Side-chain choices for a minibinder against a mycothiol-dependent isomerase domain protein

The binder covers a largely nonpolar surface of the target, where an alanine-rich helix lies beside strands bearing proline and aromatic side chains, with arginines at the margins. The target is a mycothiol-dependent maleylpyruvate isomerase metal-binding domain-containing protein from Mycobacteriales, and the sequence shown may be one domain of it.

Target sequence: MIECCAALDDEQWAAPSAAPGWSVAEVVIHMTILARAVATPGAAAFAATRDLERLNEQLVDDKRSHTTKHVLPEFETWSRRGERALSLITAPGLRRIGFPVGELGWYRLDLVPAMLIFDWHTHLRHDIAAALDLAPPPTDPLRMSAVTTWLTALLERSHREALAWLDAPVALTLTGPGGGTWRIESRSGRLRVRPGQAAGAAAHIAALALEFPQWATRRLPWRAGAVAITGDAELGARVLDSINLV

The binder has 65 residues and meets this surface mainly through its first two helices.

Starting design: GYSDEETEKVANILITAAEYQFKDASDEDKEEKKKSFIKFVEVYLSLFGLGHIADKVFKKILKII

Here is the predicted structure of the unmutated complex.
Amino acid sequence: MIECCAALDDEQWAAPSAAPGWSVAEVVIHMTILARAVATPGAAAFAATRDLERLNEQLVDDKRSHTTKHVLPEFETWSRRGERALSLITAPGLRRIGFPVGELGWYRLDLVPAMLIFDWHTHLRHDIAAALDLAPPPTDPLRMSAVTTWLTALLERSHREALAWLDAPVALTLTGPGGGTWRIESRSGRLRVRPGQAAGAAAHIAALALEFPQWATRRLPWRAGAVAITGDAELGARVLDSINLV
Amino acid sequence: GYSDEETEKVANILITAAEYQFKDASDEDKEEKKKSFIKFVEVYLSLFGLGHIADKVFKKILKII
Repeated sequence: MIECCAALDDEQWAAPSAAPGWSVAEVVIHMTILARAVATPGAAAFAATRDLERLNEQLVDDKRSHTTKHVLPEFETWSRRGERALSLITAPGLRRIGFPVGELGWYRLDLVPAMLIFDWHTHLRHDIAAALDLAPPPTDPLRMSAVTTWLTALLERSHREALAWLDAPVALTLTGPGGGTWRIESRSGRLRVRPGQAAGAAAHIAALALEFPQWATRRLPWRAGAVAITGDAELGARVLDSINLV
Repeated sequence: GYSDEETEKVANILITAAEYQFKDASDEDKEEKKKSFIKFVEVYLSLFGLGHIADKVFKKILKII
């Protein structure tokens, strides 16, 4: 996954990424901080914040003086330790325990692997490889399933207010690896985004699973993507305009 | 192990999380979230070998939630 960074020279490490305000090195430092948070008591800081973007910026800023020589070895160390910690927290007795992630809502521990896979997928492909004009890192159906699992959970838990106006069900069908159909429904201020049938939905949104992270995080306008709406087109477009999963 | 300073920092962060996450008394999921938060803190302290501060941490958290 990180192998695309093994051949980078000093100029590429220092170059601006597609993540505003971060160099390529700083994006990898951020990825390392998240891996470290899983393997240390640092995860509690994410529960104690109301502003995840500010926390992420502060944590990256604290590490900015590291030389680029150490950036990749640090990531490799902490990703390995993080993988071991993930095995522990996804054990049958622990995996269903919920925890809060800043302002984004509450999530089961068994979603933490998907959260990391999404974060690393998006940063490596869109913030590093694209910015440096490199081939995108490879992906597979298992990784894409984790990405869409996290993004739909994040939508459900973080968009209660943004979609409170929604008064009819909308179906989202993602085709390709990690795809499926989800129903998006809001009732009494509670948002549900669950696997389900498209039947009975007032609008049907069809899109590519591989593109979903790009437009759902607003790296790509959804109108520029391979997104089609059938049924109530105005309703579907309004739902898409309301989604911001950053 | 962790130093006394690091341990106190973790305790304070967990207390702060309780304050921020349980501020809204009208949250309809509040009782379910309380149970889950208690279990999260129990597991978290145990996982990192911080069980020795559990009584102090829970004494404060239970007053908040």

All structures and effects described here come from computational prediction, not from measurement. Each round makes one substitution in the reference, the best design so far, and compares the variant with it.

Round 1 makes Y2→T in the binder's N-terminal loop, where the tyrosine rests against target P41. The change is computed to be neutral. Threonine keeps no steady hold on the target, which suggests that the tyrosine's contact is worth little. The starting design remains the reference.

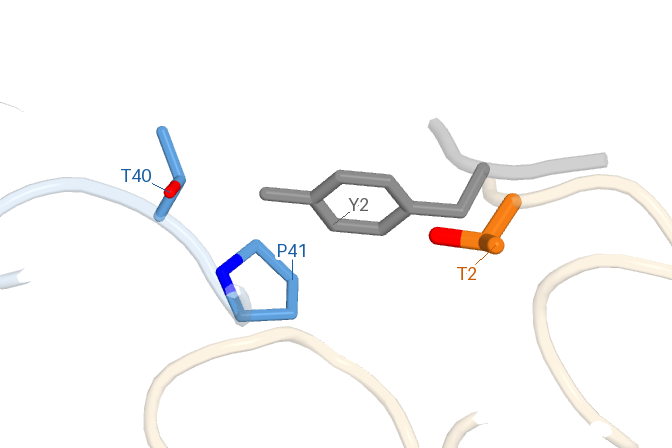
Y2→T near target T40 and P41, with the old side chain in gray, the new one in orange and target residues in blue. In every panel, a dashed line is a polar contact in that particular model; the text counts only contacts that most of the models share.

In round 2, F37→L replaces a ring in the binder's second helix that lies against target P100 and W106. The result is a predicted loss, and F37 stays. The variant cannot be placed reliably on the target, so its contacts are unknown. A flat aromatic face probably suits the proline and tryptophan rings better than a smaller, branched side chain does.

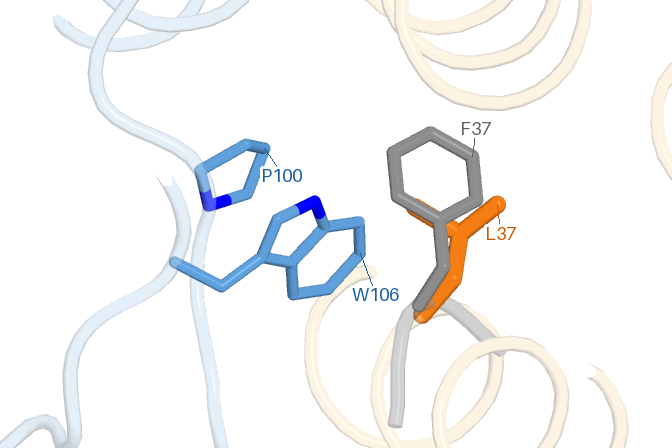
F37→L shown with target P100 and W106.

Round 3 tests V43→L further along that helix, where valine touches target L94 and I97. The prediction is essentially unchanged, so valine is retained. Leucine contacts only L94, and this hydrophobic patch appears to accept either aliphatic shape.

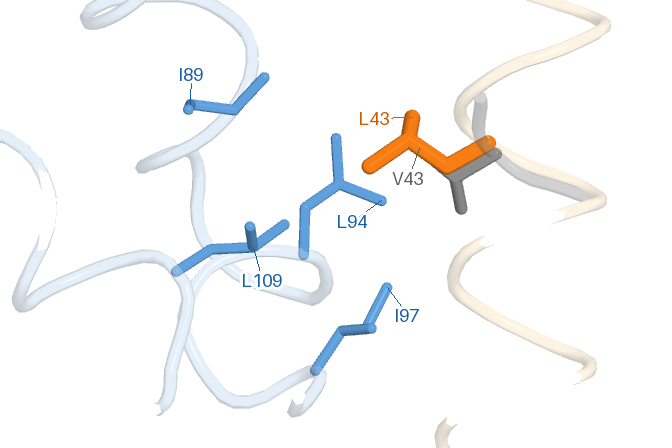
V43→L among target I89, L94, I97 and L109.

Binder F48, at the end of the second helix, covers target A39, T40 and P41. Its substitution in round 4, F48→P, is computed to be unfavorable and is dropped. No dependable model of the complex emerges. Proline removes both the aromatic ring and a backbone hydrogen-bond donor, so poorer packing or a disturbed helix could be responsible.

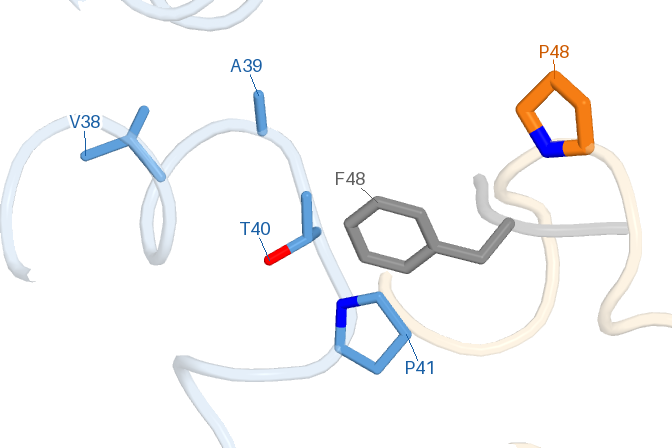
F48→P beside target V38, A39, T40 and P41.

Round 5 makes K23→Q in the first helix, where the lysine sits close to target R50, another positive charge. This brings a large predicted gain, and the variant becomes the reference. Glutamine forms a hydrogen bond with R50. The likely benefit is twofold, since the neutral amide removes a repulsion and gives the arginine a partner.

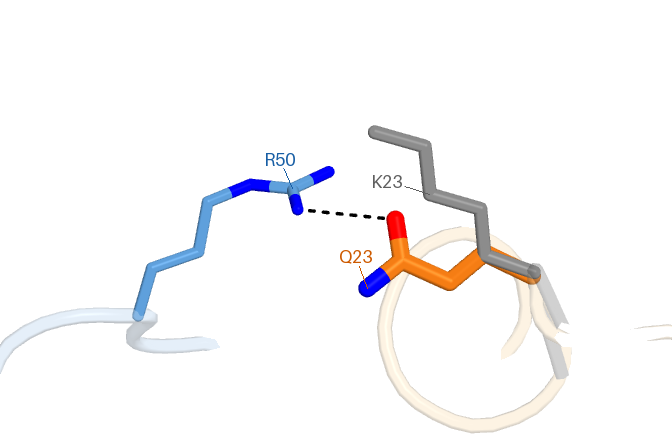
K23→Q next to target R50.

In round 6, E28→K reverses the charge of a binder loop residue that forms a salt bridge with target R190. Neither gain nor loss is predicted, and E28 stays. The lysine hydrogen-bonds to the backbone of target S188, while binder L47 picks up target L88. These contacts may offset the lost bridge, or neighboring binder D29 may be partner enough for R190.

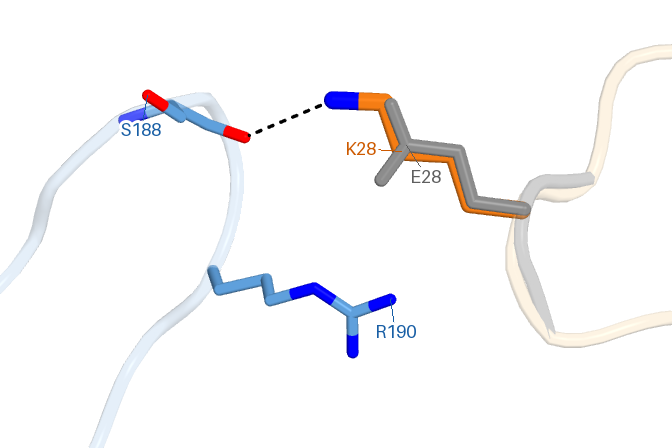
E28→K with target S188 and R190.

Round 7 introduces T16→F in the first helix, where threonine lies against target A48. A predicted loss follows, so threonine is kept. Phenylalanine still touches A48, and binder L47 reaches target L88, but the hydrogen bonds from binder Q23 to target R50 and from binder S36 to the backbone of target G98 disappear. The bulky ring may shift the binder enough to break them.

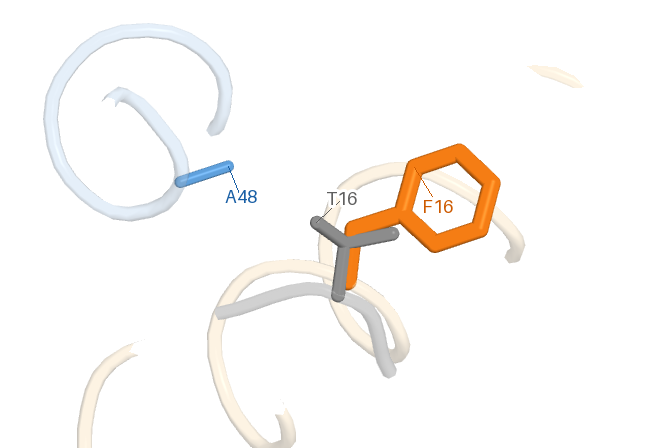
T16→F beside target A48.

Round 8 turns to K33→F in the second helix, where the lysine leans on target W106. The substitution is computed to be strongly unfavorable and is discarded. With no trustworthy placement of the variant, contacts cannot explain the result. One possibility is that a flexible lysine chain fits along the tryptophan where a rigid ring cannot.

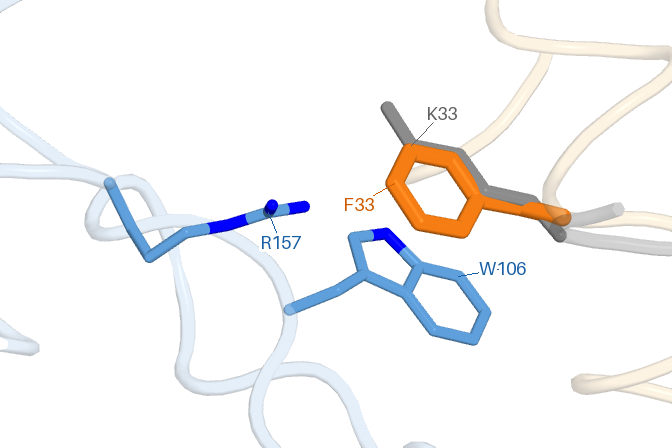
K33→F with target W106 and R157.

In round 9, I13→Y alters a first-helix residue whose only partner is target A44. The change is computed to be favorable, and Y13 joins Q23 in the reference. Tyrosine spans target A44, A45 and A48. Elsewhere, binder Y20 meets target E103, and binder Y44 adds a hydrogen bond to the backbone of target A43. Wider coverage of the alanine-rich helix is a plausible source of the gain.

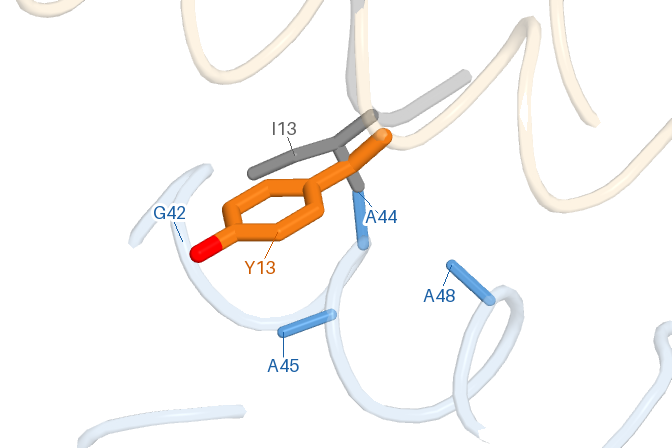
I13→Y alongside target G42, A44, A45 and A48.

Binder D29, in the loop between the first two helices, forms a salt bridge with target R190. Round 10 makes D29→P, giving a predicted loss, and aspartate remains. Proline has no lasting target contact. Binder F40 gains target A47 and P100, but binder A17 leaves target A48, and binder Q21 loses its hydrogen bond to the target's A47 backbone and its packing against W106. Both the missing charge and a stiffer loop may contribute.

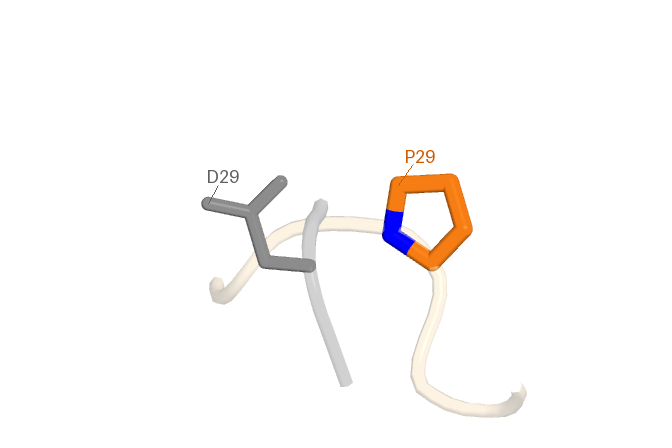
D29→P, with the old binder laid onto the new pose and no target residue close enough to be drawn.

Round 11 tests A17→M in the first helix, where alanine faces target A47 and A48. The predicted loss is large, and A17 is retained. The bound arrangement becomes too uncertain to read. The two helices probably approach so closely here that a methyl group fits but a long side chain pushes them apart.

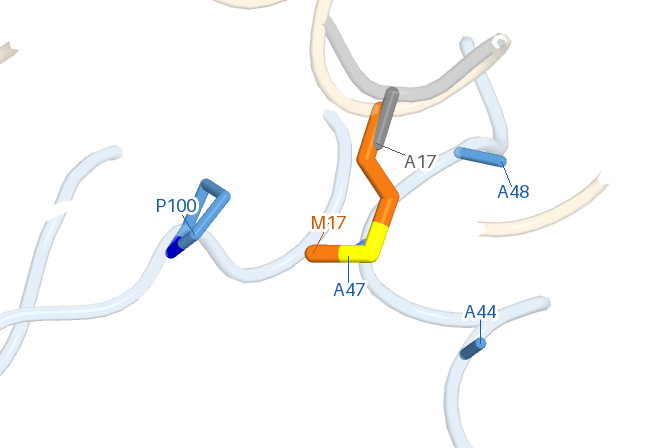
A17→M, with the variant laid onto the earlier design's pose beside target A44, A47, A48 and P100.

Round 12 returns to the binder tyrosine resting on target P41, this time with Y2→M. The variant is computed to be level with the reference, which keeps Y2. Methionine preserves the P41 contact. Since threonine gives up that contact with the same outcome, this position seems to matter little.

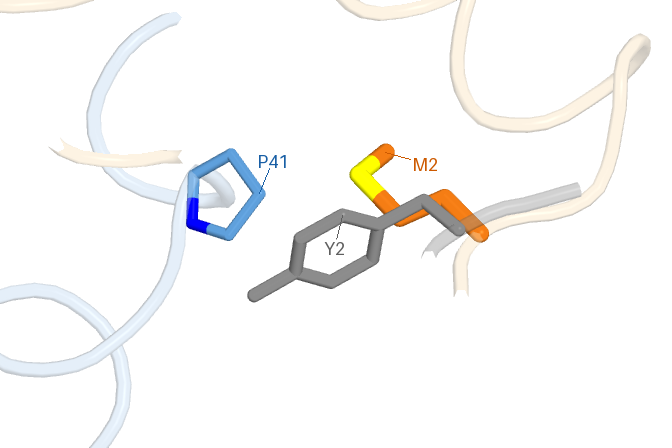
Y2→M near target P41.

In round 13, Y13→V replaces the binder ring that stretches across target A44, A45 and A48. This is computed to be unfavorable, so tyrosine stays. Valine touches only A44, as isoleucine does in the starting design, and binder Y20 parts from target E103. Short, β-branched side chains appear to cover too little of the target helix.

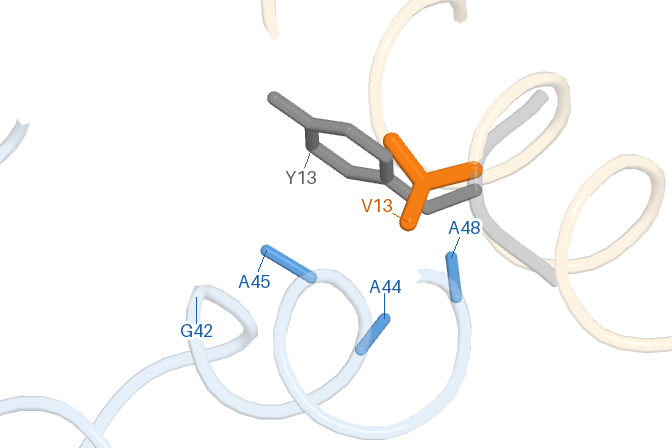
Y13→V with target G42, A44, A45 and A48.

Round 14 makes Y44→I in the second helix. The tyrosine lies against target P41, A43 and A44 and hydrogen-bonds to their backbone. The outcome is a predicted gain, and I44 enters the reference. Isoleucine touches only P41, while binder F40 gains target A47. The binder also loses the contacts of Y20 with target E103 and of V43 with target L94, along with the hydrogen bond from S36 to target G98. These contacts do not readily explain the gain, though a compact nonpolar residue may let the helices settle together more comfortably.

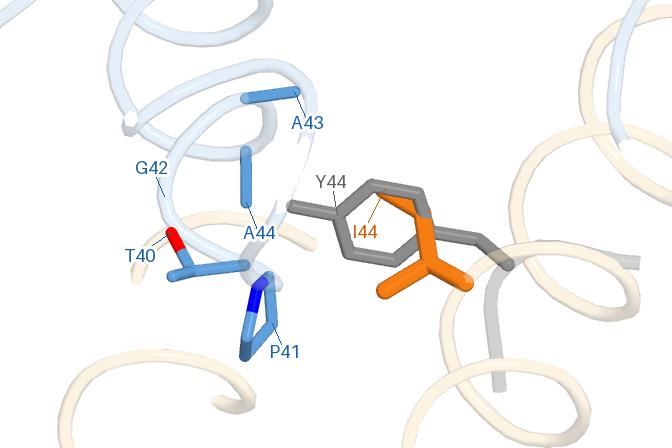
Y44→I beside the target segment from T40 to A44.

Round 15 tries Y13→R, again replacing the binder tyrosine that covers target A44, A45 and A48. No appreciable change is predicted, and Y13 is kept. Arginine lies against A44 and A45, and binder F40 adds target A43. Both of the better residues at position 13 extend to A45, which suggests that reach matters more than aromatic character.

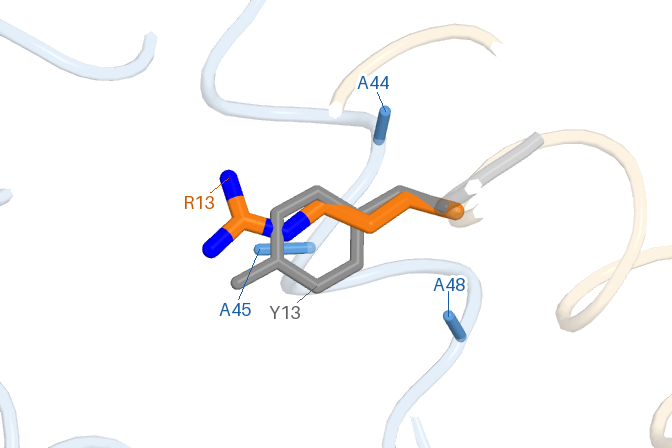
Y13→R near target A44, A45 and A48.

In round 16, F40→L changes a second-helix residue that contacts target A47, F99 and P100. The effect is computed to be neutral, leaving F40 in place. Leucine keeps F99 and trades the other partners for target I97, while binder S36 exchanges its packing against target G98 for a hydrogen bond to that residue's backbone. The site seems able to accommodate either hydrophobic side chain.

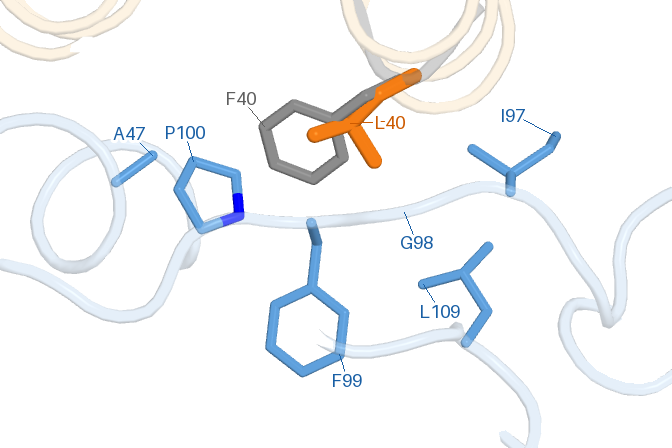
F40→L among target A47, I97, G98, F99, P100 and L109.

The best design overall carries I13→Y/K23→Q/Y44→I. It shows a large predicted gain over the start, and its interface is modelled with confidence.

Final design: GYSDEETEKVANYLITAAEYQFQDASDEDKEEKKKSFIKFVEVILSLFGLGHIADKVFKKILKII

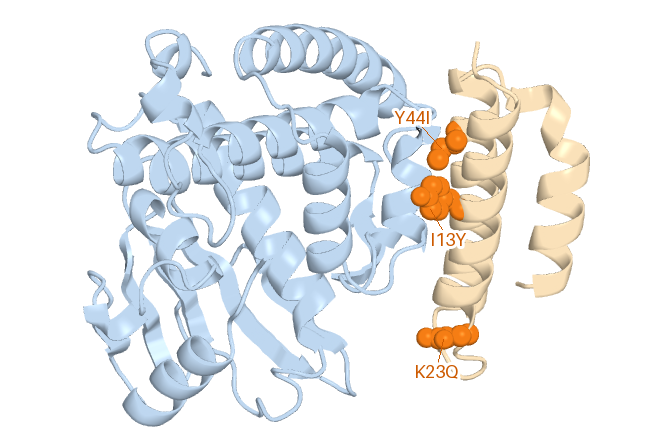
The whole final complex, with the target in pale blue, the binder in pale orange and the side chains that differ from the start as orange spheres.

Against this target, the predictions favor a close nonpolar fit bordered by compatible polar groups. On the binder's first helix, they prefer a far-reaching side chain such as tyrosine or arginine at 13, small residues at 16 and especially 17, and neutral glutamine at 23 opposite target R50. Binder Q21 is modelled with hydrogen bonds to target W106 and the backbone of A47 and G102, although no substitution tests its importance.

In the binder's loop and second helix, the predictions favor aspartate at 29 facing target R190, lysine at 33 and phenylalanine at 37 against target W106, and isoleucine at 44 with phenylalanine at 48 around target P41. Binder positions 2, 28, 40 and 43 tolerate the alternatives tried. The choices computed to be poorer, and so best avoided, are a positive charge at 23, bulk at 16 or 17, β-branched residues at 13, phenylalanine at 33, leucine at 37, tyrosine at 44, and proline at 29 or 48.